Side-chain replacements in a minibinder against a TusA family sulfurtransferase

The target is a bacterial sulfurtransferase of the TusA family.

Target sequence: MPTIELANVQATKVVDARAMSCPGPLLEAKKSIATVKIGEVLEIWSGDVNTKNDMPRWCEKVGHEFLGVLQGEGYERLFIRRMK

Starting binder sequence: SLLEREYMNLLRAVNQAPAEFRVDLLNIVDFIYHKLNGEDTEEQRAAAPPYIHLSVPELEAELDRLLKEMERKGASKVAAEIRRRHRKLMAAN

In silico complex, binder last:
């Protein structure tokens, strides 16, 4: 998803995983994805370098849509749409 | 608990694996832990790759297959640490 379009996406839930080391942010996404409805968006905040690379692969393997990453100040905002 | 502590140690070892293995290893290790801990929740089903129906021995076989591939590709030190931590996890159960 283009960055401009992603900035307009409203996440149903935001999870702050900035205090967690890898794979903490990915595990929090796994735990939290069931708390949003299918079609809704989960936003994860991560300061961990591996999360940006691993989250898209996790979404692909599980069957969710990885929408993209927006930059925060010293962290990344990762957006996942629940598809199942 | 001791089981949860060994799970976290195993996850740290998985984090050291090459990027191409990390997600598969994470999923397998997480499903092993879930089945040992007796958890079957909506979050596990929503996060489930094709592994959700595998038994613990079948998950361990998948883990071994991935670790052997890691060894073949030169990541033997990390694979050995993952094997060691997996044994500790099973002993903690």
């Amino acid at each position: 998803m283009p960055t401009i379009e992603l900035a307009n996406v409203q996440a149903t839930k935001v999870v702050d995983a900035r205090a967690m080391s890898c794979p903490g942010p990915l595990l929090e996404a796994k735990k939290s994805i069931a708390t949003v409805k299918i079609g809704e968006v989960l936003e994860i905040w991560s300061g961990d370098v591996n999360t940006k690379n691993d989250m898209p692969r996790w979404c692909e393997k599980v069957g969710h849509e990885f929408l993209g990453v927006l930059q925060g100040e010293g962290y990344e905002r990762l957006f996942i749409r629940r598809m199942k | 608990s001791l089981l949860e502590r060994e799970y976290m140690n195993l996850l740290r070892a998985v984090n050291q694996a090459p990027a191409e293995f990390r997600v598969d290893l994470l999923n397998i290790v997480d499903f092993i832990y879930h089945k040992l801990n007796g958890e079957d929740t909506e979050e596990q089903r929503a996060a489930a790759p094709p592994y959700i129906h595998l038994s613990v021995p079948e998950l361990e076989a998948e883990l071994d297959r991935l670790l052997k591939e890691m060894e073949r590709k030169g990541a033997s030190k990390v694979a050995a640490e993952i094997r060691r931590r997996h044994r500790k996890l099973m002993a903690a159960n």

All structures and effects on binding described here are computed predictions, not measurements.

The first variant makes the replacement L26F in the binder's second helix, and it ranks far higher than the start. The leucine lies against target P23, L26 and L27, whereas the phenylalanine keeps the target leucines and trades P23 for W58. Binder M8 also comes to rest on target L27, and binder R22 and H34 gain hydrogen bonds to target N50 and K30, respectively. The larger ring probably fills this hydrophobic patch better. L26F is carried forward.

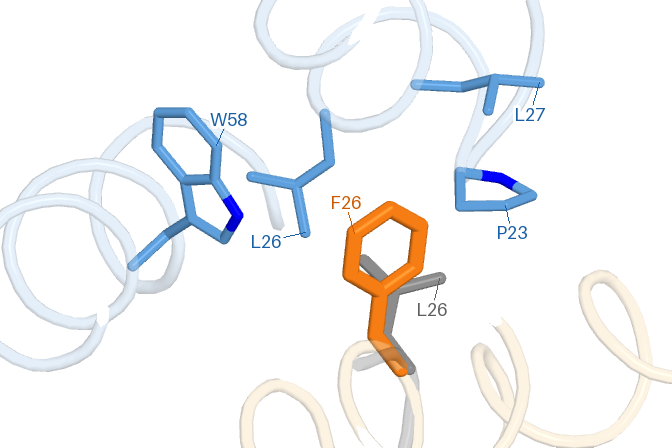
L26F beside target P23, L26, L27 and W58, with the old side chain in gray, the new one in orange and target residues in blue. These views use one predicted model apiece and draw its polar contacts as dashes; some don't hold up in repeat predictions, and the text doesn't count them.

V23N, a turn earlier in the same helix, gives a large predicted loss against the best design so far. The valine sits among target D54, R57, W58 and K61, and with asparagine the binder cannot be placed reliably. The tryptophan and the aliphatic stems of its charged neighbors likely form a nonpolar seat that suits an amide poorly.

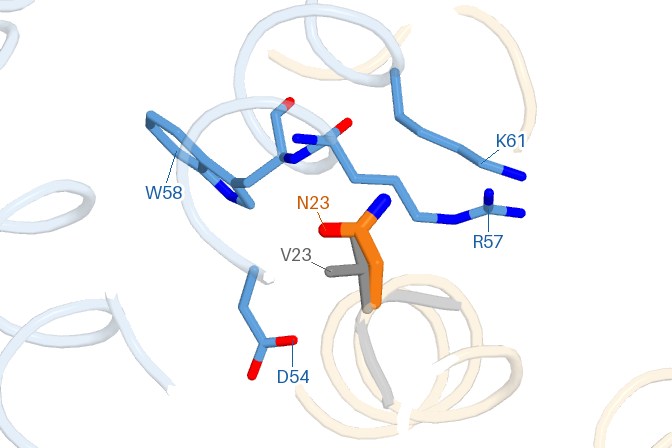
V23N laid onto the earlier design's pose, with target D54, R57, W58 and K61.

With N15F in the first helix, predicted affinity is about the same. The asparagine touches target C22 and hydrogen bonds to target N50. The phenylalanine gives up that bond and spreads over target C22, P23 and L26, so added nonpolar contact may offset the lost polar one. The replacement is not kept.

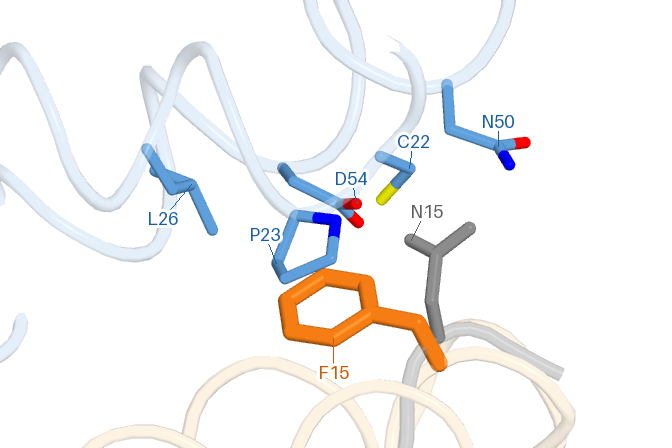
N15F with target C22, P23, L26, N50 and D54.

Pairing L11F in the first helix with A47T in the third has a negative predicted effect. Binder F11 meets target P23 and L27, just as the leucine does. Binder T47 keeps the alanine's contact with target K30 and adds W58, while binder E43 also settles against that lysine. These contacts do not explain the loss, and neither replacement can be singled out.

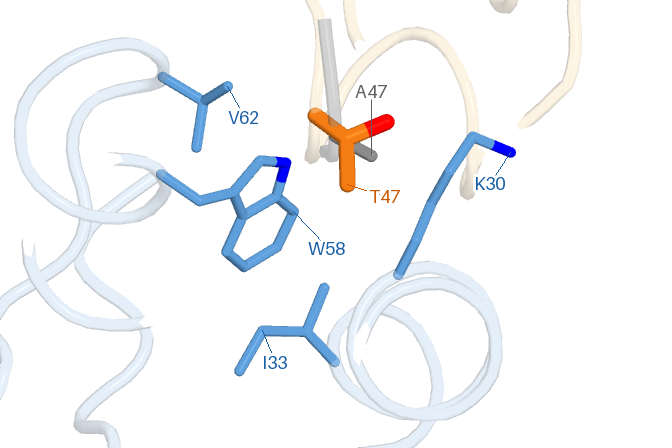
A47T with target K30, I33, W58 and V62.

The next variant combines N15K in the first helix, E20N and D30N in the second, and E43A in the third. It ranks far lower and has no dependable bound arrangement. The replacements remove the salt bridges from binder D30 and E43 to target K30, along with the asparagine that bonds to target N50, while binder E20 only grazes target R57 to begin with. Stripping acids and adding a lysine opposite a basic surface is a plausible cause, though each replacement's share is unknown.

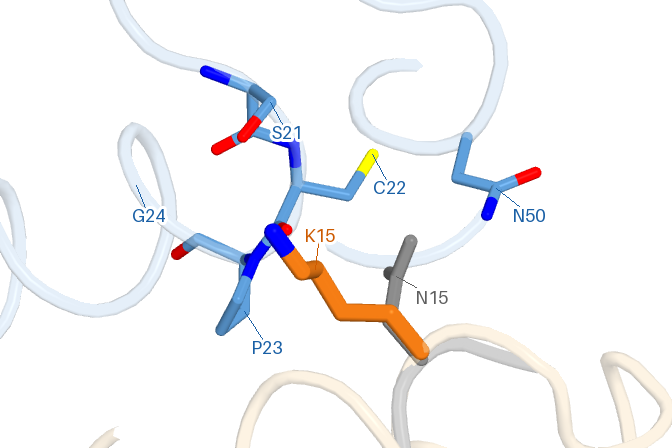
N15K superimposed on the earlier design's pose, with target S21, C22, P23, G24 and N50.

For F26Y in the second helix, predicted affinity is far lower. The phenylalanine contacts target L26, L27 and W58, but the tyrosine reaches only target P23 and L26. The supporting contacts that binder M8, R22 and H34 gained with L26F disappear, and a new backbone hydrogen bond from binder A19 to target R57 does not make up for them. The hydroxyl probably fits badly in the hydrophobic patch and displaces the ring.

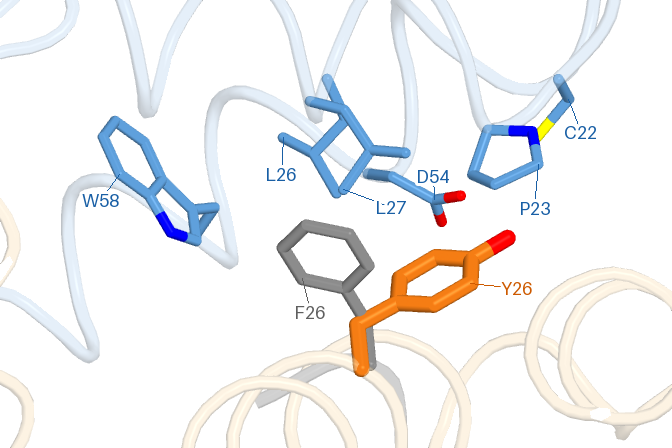
F26Y with target C22, P23, L26, L27, D54 and W58.

Y7M in the first helix and A47Q in the third together bring a predicted loss. Binder position 7 loses its faint touch on target L27. Position 47 leaves target K30 to lie against target I33 and hydrogen bond to H64. Binder N15 gains a backbone hydrogen bond to target N50, and binder E42 comes off target A34. Both variants that enlarge A47 rank lower, which may mean room is limited there, but each carries a second replacement.

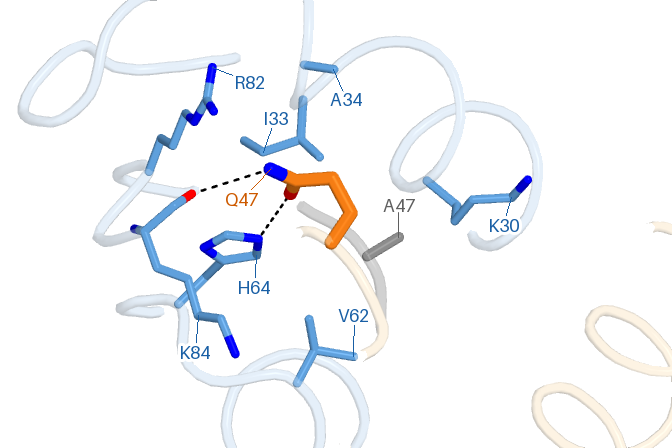
A47Q with target K30, I33, A34, V62, H64, R82 and K84.

N15G in the first helix, combined with N27L in the second, brings a predicted gain. Binder N27 only brushes target W58, K61 and V62, whereas the leucine rests against W58 and K61, a sensible match for an aromatic ring and a lysine stem. The glycine gives up the hydrogen bond to target N50 and keeps only marginal contact. Binder A19 gains a backbone hydrogen bond to target R57, and binder F26 and E43 pick up packing against target P23 and K30, respectively. The leucine may add burial and the glycine may allow a closer approach, but their effects are not separated. Both are carried forward.

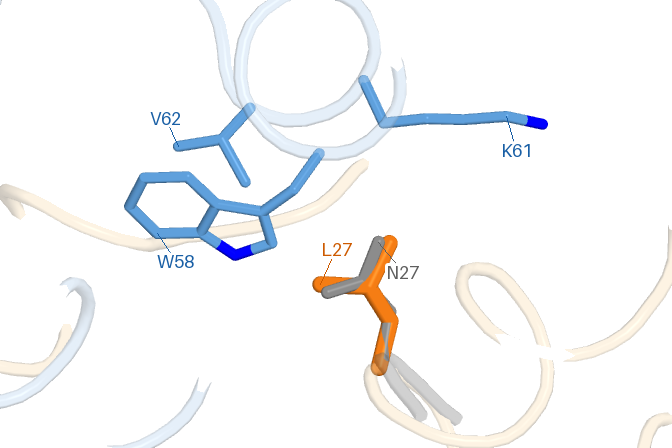
N27L with target W58, K61 and V62.

Another variant makes P49Y and I52G in the loop after the third helix, V56I in the fourth helix and V78T in the fifth. The predicted effect is positive. None of the old residues holds a lasting contact with the target, and of the new ones only Y49 skims it, at target K61 and V62. Elsewhere, binder V23 gains contact with target K61, binder F26 exchanges target P23 and W58 for K30, and binder E42 loses its salt bridge to target R82. The contacts offer no clear reason for the gain. All four replacements join the best design so far.

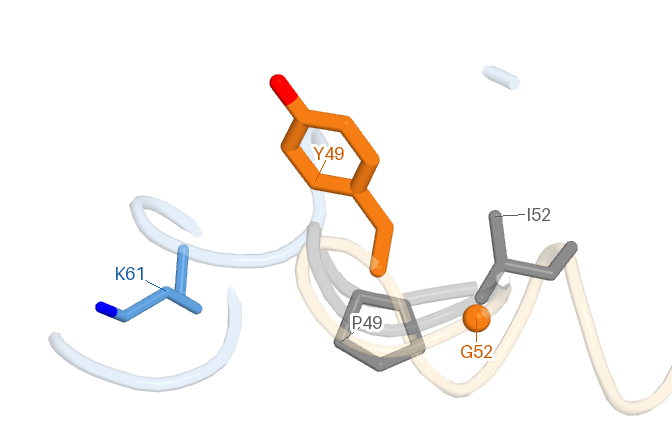
P49Y and I52G with target K61.

Y7F in the first helix leaves the ranking essentially unchanged and is not adopted. Either ring only grazes target L27, so the hydroxyl seems to matter little at this edge of the interface.

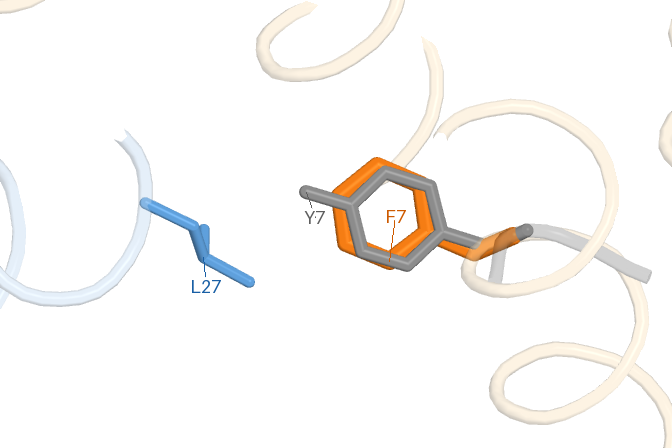
Y7F with target L27.

G15V in the first helix, R22Y and F26M in the second, and P50E in the loop produce a large predicted loss. Binder Y22 lies against target C22 and D54 but lacks the arginine's salt bridge to D54 and hydrogen bond to N50. Binder M26 keeps the target leucines and swaps K30 for P23, V15 presses on target C22 and P23, and E50 loses the proline's contact with target K61. Binder V23 also leaves target D54, although binder D24, L27 and D30 gain some packing. Losing the arginine's polar bonds is a likely contributor, but the other replacements could matter as well.

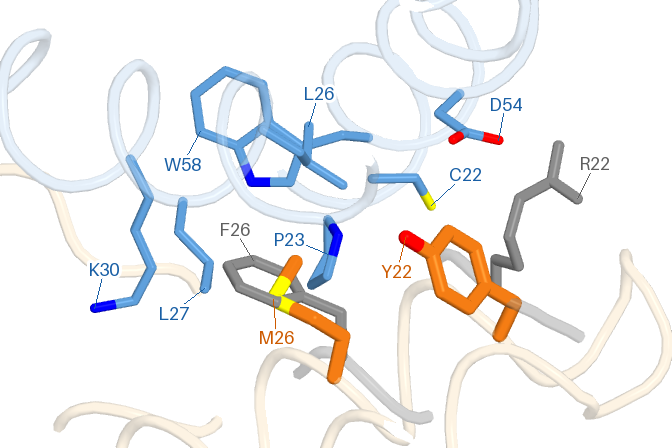
F26M and R22Y with target C22, P23, L26, L27, K30, D54 and W58.

The variant with Q44Y in the third helix and Y49G in the loop ranks about level with the best design so far, which stays in place. The glutamine's hydrogen bond to target K30 gives way to a light touch from the tyrosine. Binder G49 remains at the fringe of target K61 and V62, and binder V23 loses contact with that lysine. Neither the hydrogen bond nor the ring at position 49 appears essential.

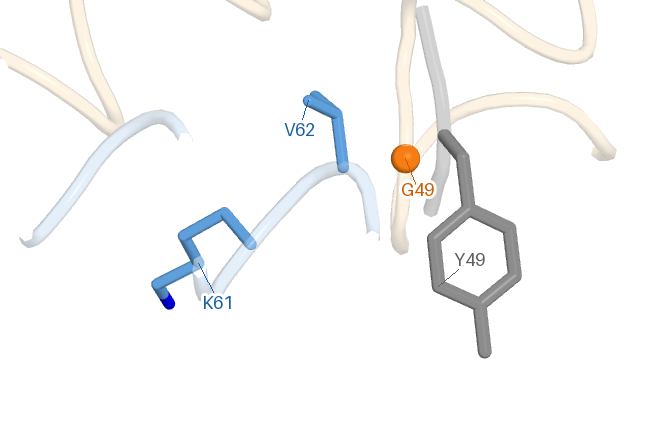
Y49G with target K61 and V62.

E6Q in the first helix and L66I in the fourth make no appreciable difference to predicted affinity and are not kept. Neither position engages the target consistently before or after, which fits a neutral result for two conservative replacements.

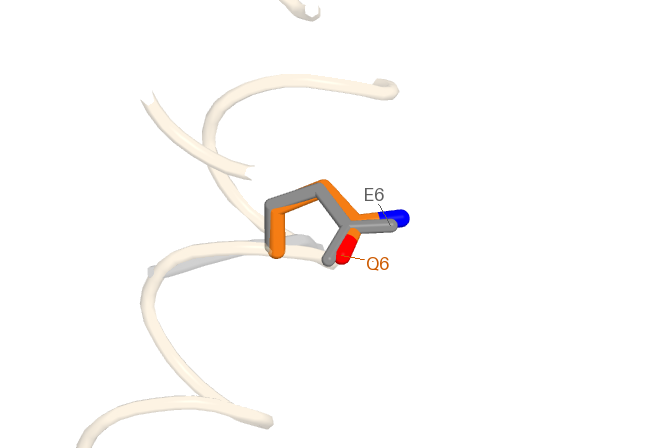
E6Q, with no target residue near enough to be drawn.

For E20L in the second helix with Y49R in the loop, the predicted effect is neutral. Binder position 20 hardly reaches target R57 with either side chain. Binder R49 makes firmer contact with target V62 than the tyrosine does, but it brings a positive charge near target K84. Binder F26 shifts from target K30 to W58, and binder V23 and P50 come away from target K61. The changes may roughly cancel, and the pair is set aside.

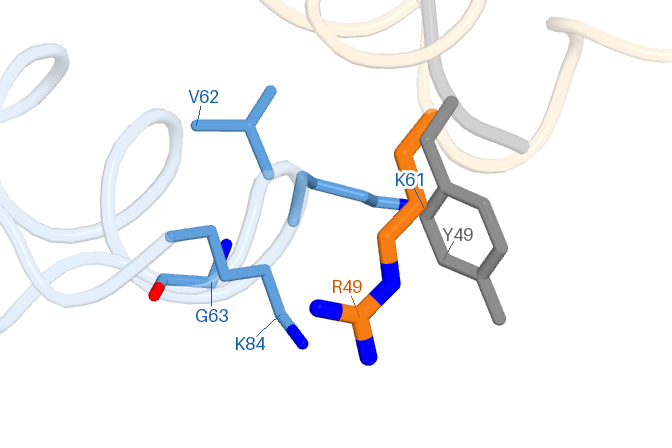
Y49R with target K61, V62, G63 and K84.

At the same positions, E20Y with Y49M also ranks about the same and is not kept. Binder Y20 only brushes target R57, as the glutamate does. Binder M49 settles on target V62 while binder L27 leaves it, and binder V23 and P50 again lose target K61. Both positions appear to accept quite different side chains.

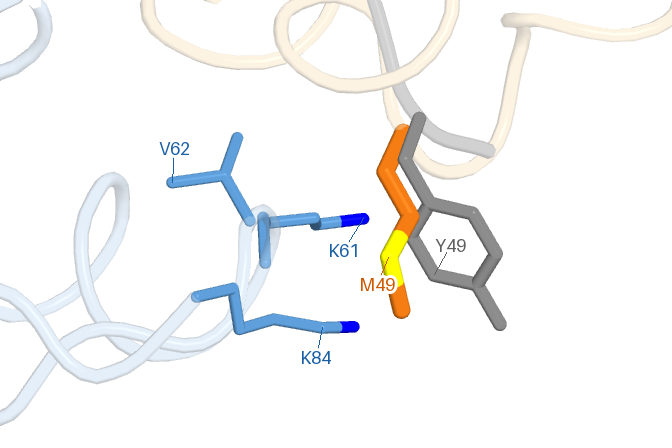
Y49M with target K61, V62 and K84.

With R22L and D24K, both in the second helix, predicted affinity is far lower. The arginine's salt bridge to target D54 and hydrogen bond to N50 give way to a faint leucine contact with D54. Binder D24 forms a salt bridge with target K61, but the lysine in its place finds no stable partner and may be repelled. Binder V23 also loses target D54. Broken charge pairing is the likely cause, though the loss cannot be divided between the two sites.

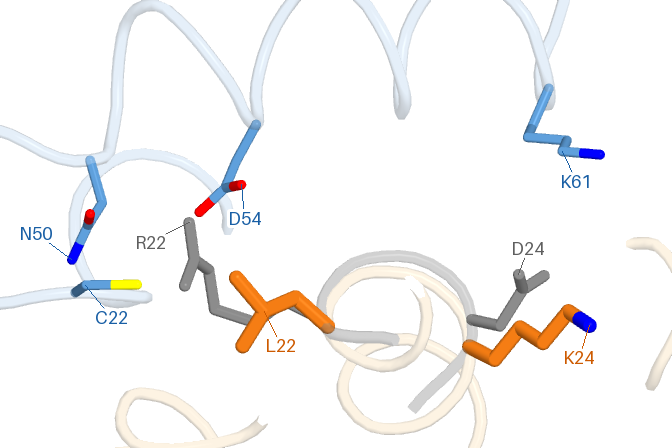
R22L and D24K with target C22, N50, D54 and K61.

A variant carrying L11A in the first helix and A19L in the second ranks lower. Binder A11 still meets target P23, but with less nonpolar surface to offer than leucine. Binder L19 lies against target N53 and R57, in place of the alanine's backbone hydrogen bond to R57. Thinner cover over the proline, the missing bond or both could account for the result.

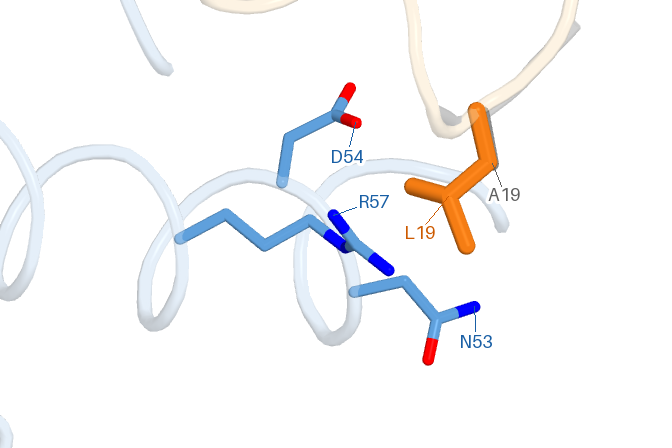
A19L with target N53, D54 and R57.

G15F in the first helix has a negative predicted effect. Where the glycine scarcely meets the target, the phenylalanine covers target C22, P23, L26 and D54, and binder R22 and V23 lose their packing against that aspartate. The ring may crowd out more useful contacts. Phenylalanine here is level with asparagine in the earlier design but below glycine in this one, so its extra contact yields no predicted gain in either setting.

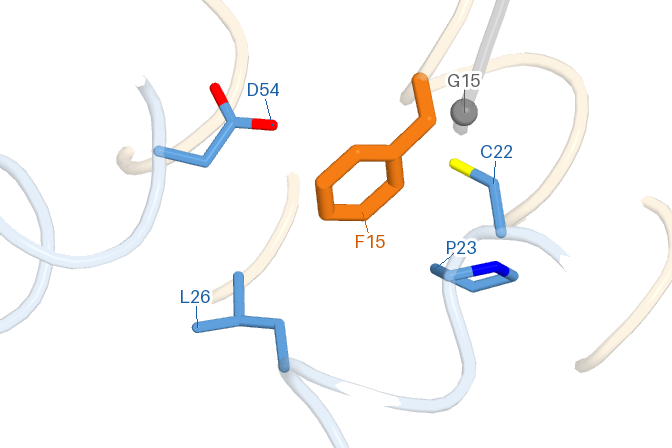
G15F with target C22, P23, L26 and D54.

V23K in the second helix ranks far lower. The valine nestles among target D54, R57, W58 and K61, while the lysine variant yields no trustworthy placement on the target. A long, positive side chain would have to sit between target R57 and K61. Together with V23N, this suggests that the site needs a compact nonpolar residue.

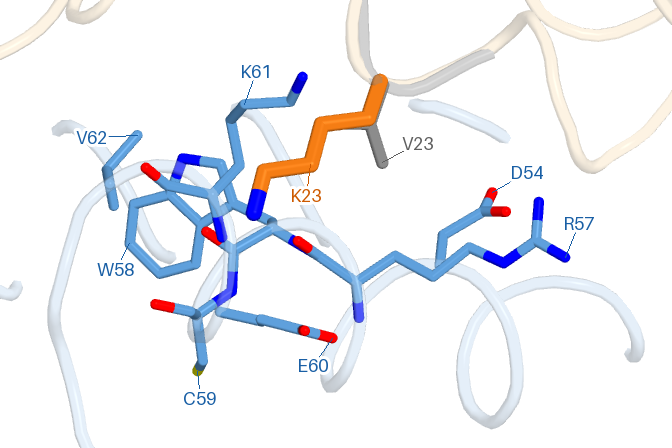
V23K overlaid on the earlier design's pose, with target D54, R57, W58, C59, E60, K61 and V62.

The best design overall carries N15G, L26F, N27L, P49Y, I52G, V56I and V78T. It ranks far higher than the start, and its interface is predicted with confidence.

Final binder sequence: SLLEREYMNLLRAVGQAPAEFRVDLFLIVDFIYHKLNGEDTEEQRAAAYPYGHLSIPELEAELDRLLKEMERKGASKTAAEIRRRHRKLMAAN

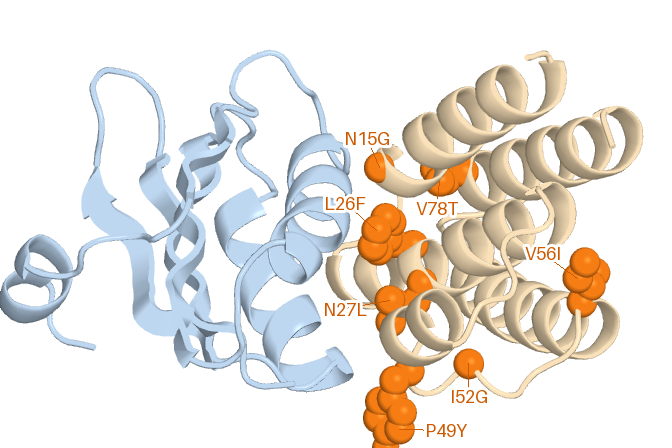
The whole final complex, with the target in pale blue, the binder in pale orange and the side chains that differ from the start as orange spheres.

The predictions favor a binder whose second helix carries the interface, with a nonpolar center flanked by matched charges. Single replacements give the clearest evidence, favoring valine at binder position 23, against target W58 and its neighbors, and phenylalanine at 26, against target L26, L27 and K30. Grouped replacements support leucine at binder position 27, beside target K61 and V62. They also support keeping binder R22 for target D54 and N50, binder D24 for target K61, and binder D30 for target K30.

Around that center, the predictions lean toward glycine at binder position 15 and, less certainly, leucine at 11 over target P23, alanine at 19 with its backbone bond to target R57, and alanine at 47. Binder positions 20 and 49 look tolerant, as do 6, 7 and 66 for conservative replacements. The predictions argue against a polar or charged residue at binder position 23, a hydroxyl on the ring at 26, a bulky ring in place of glycine at 15, and removing or reversing the charges that pair with target K30, D54 and K61.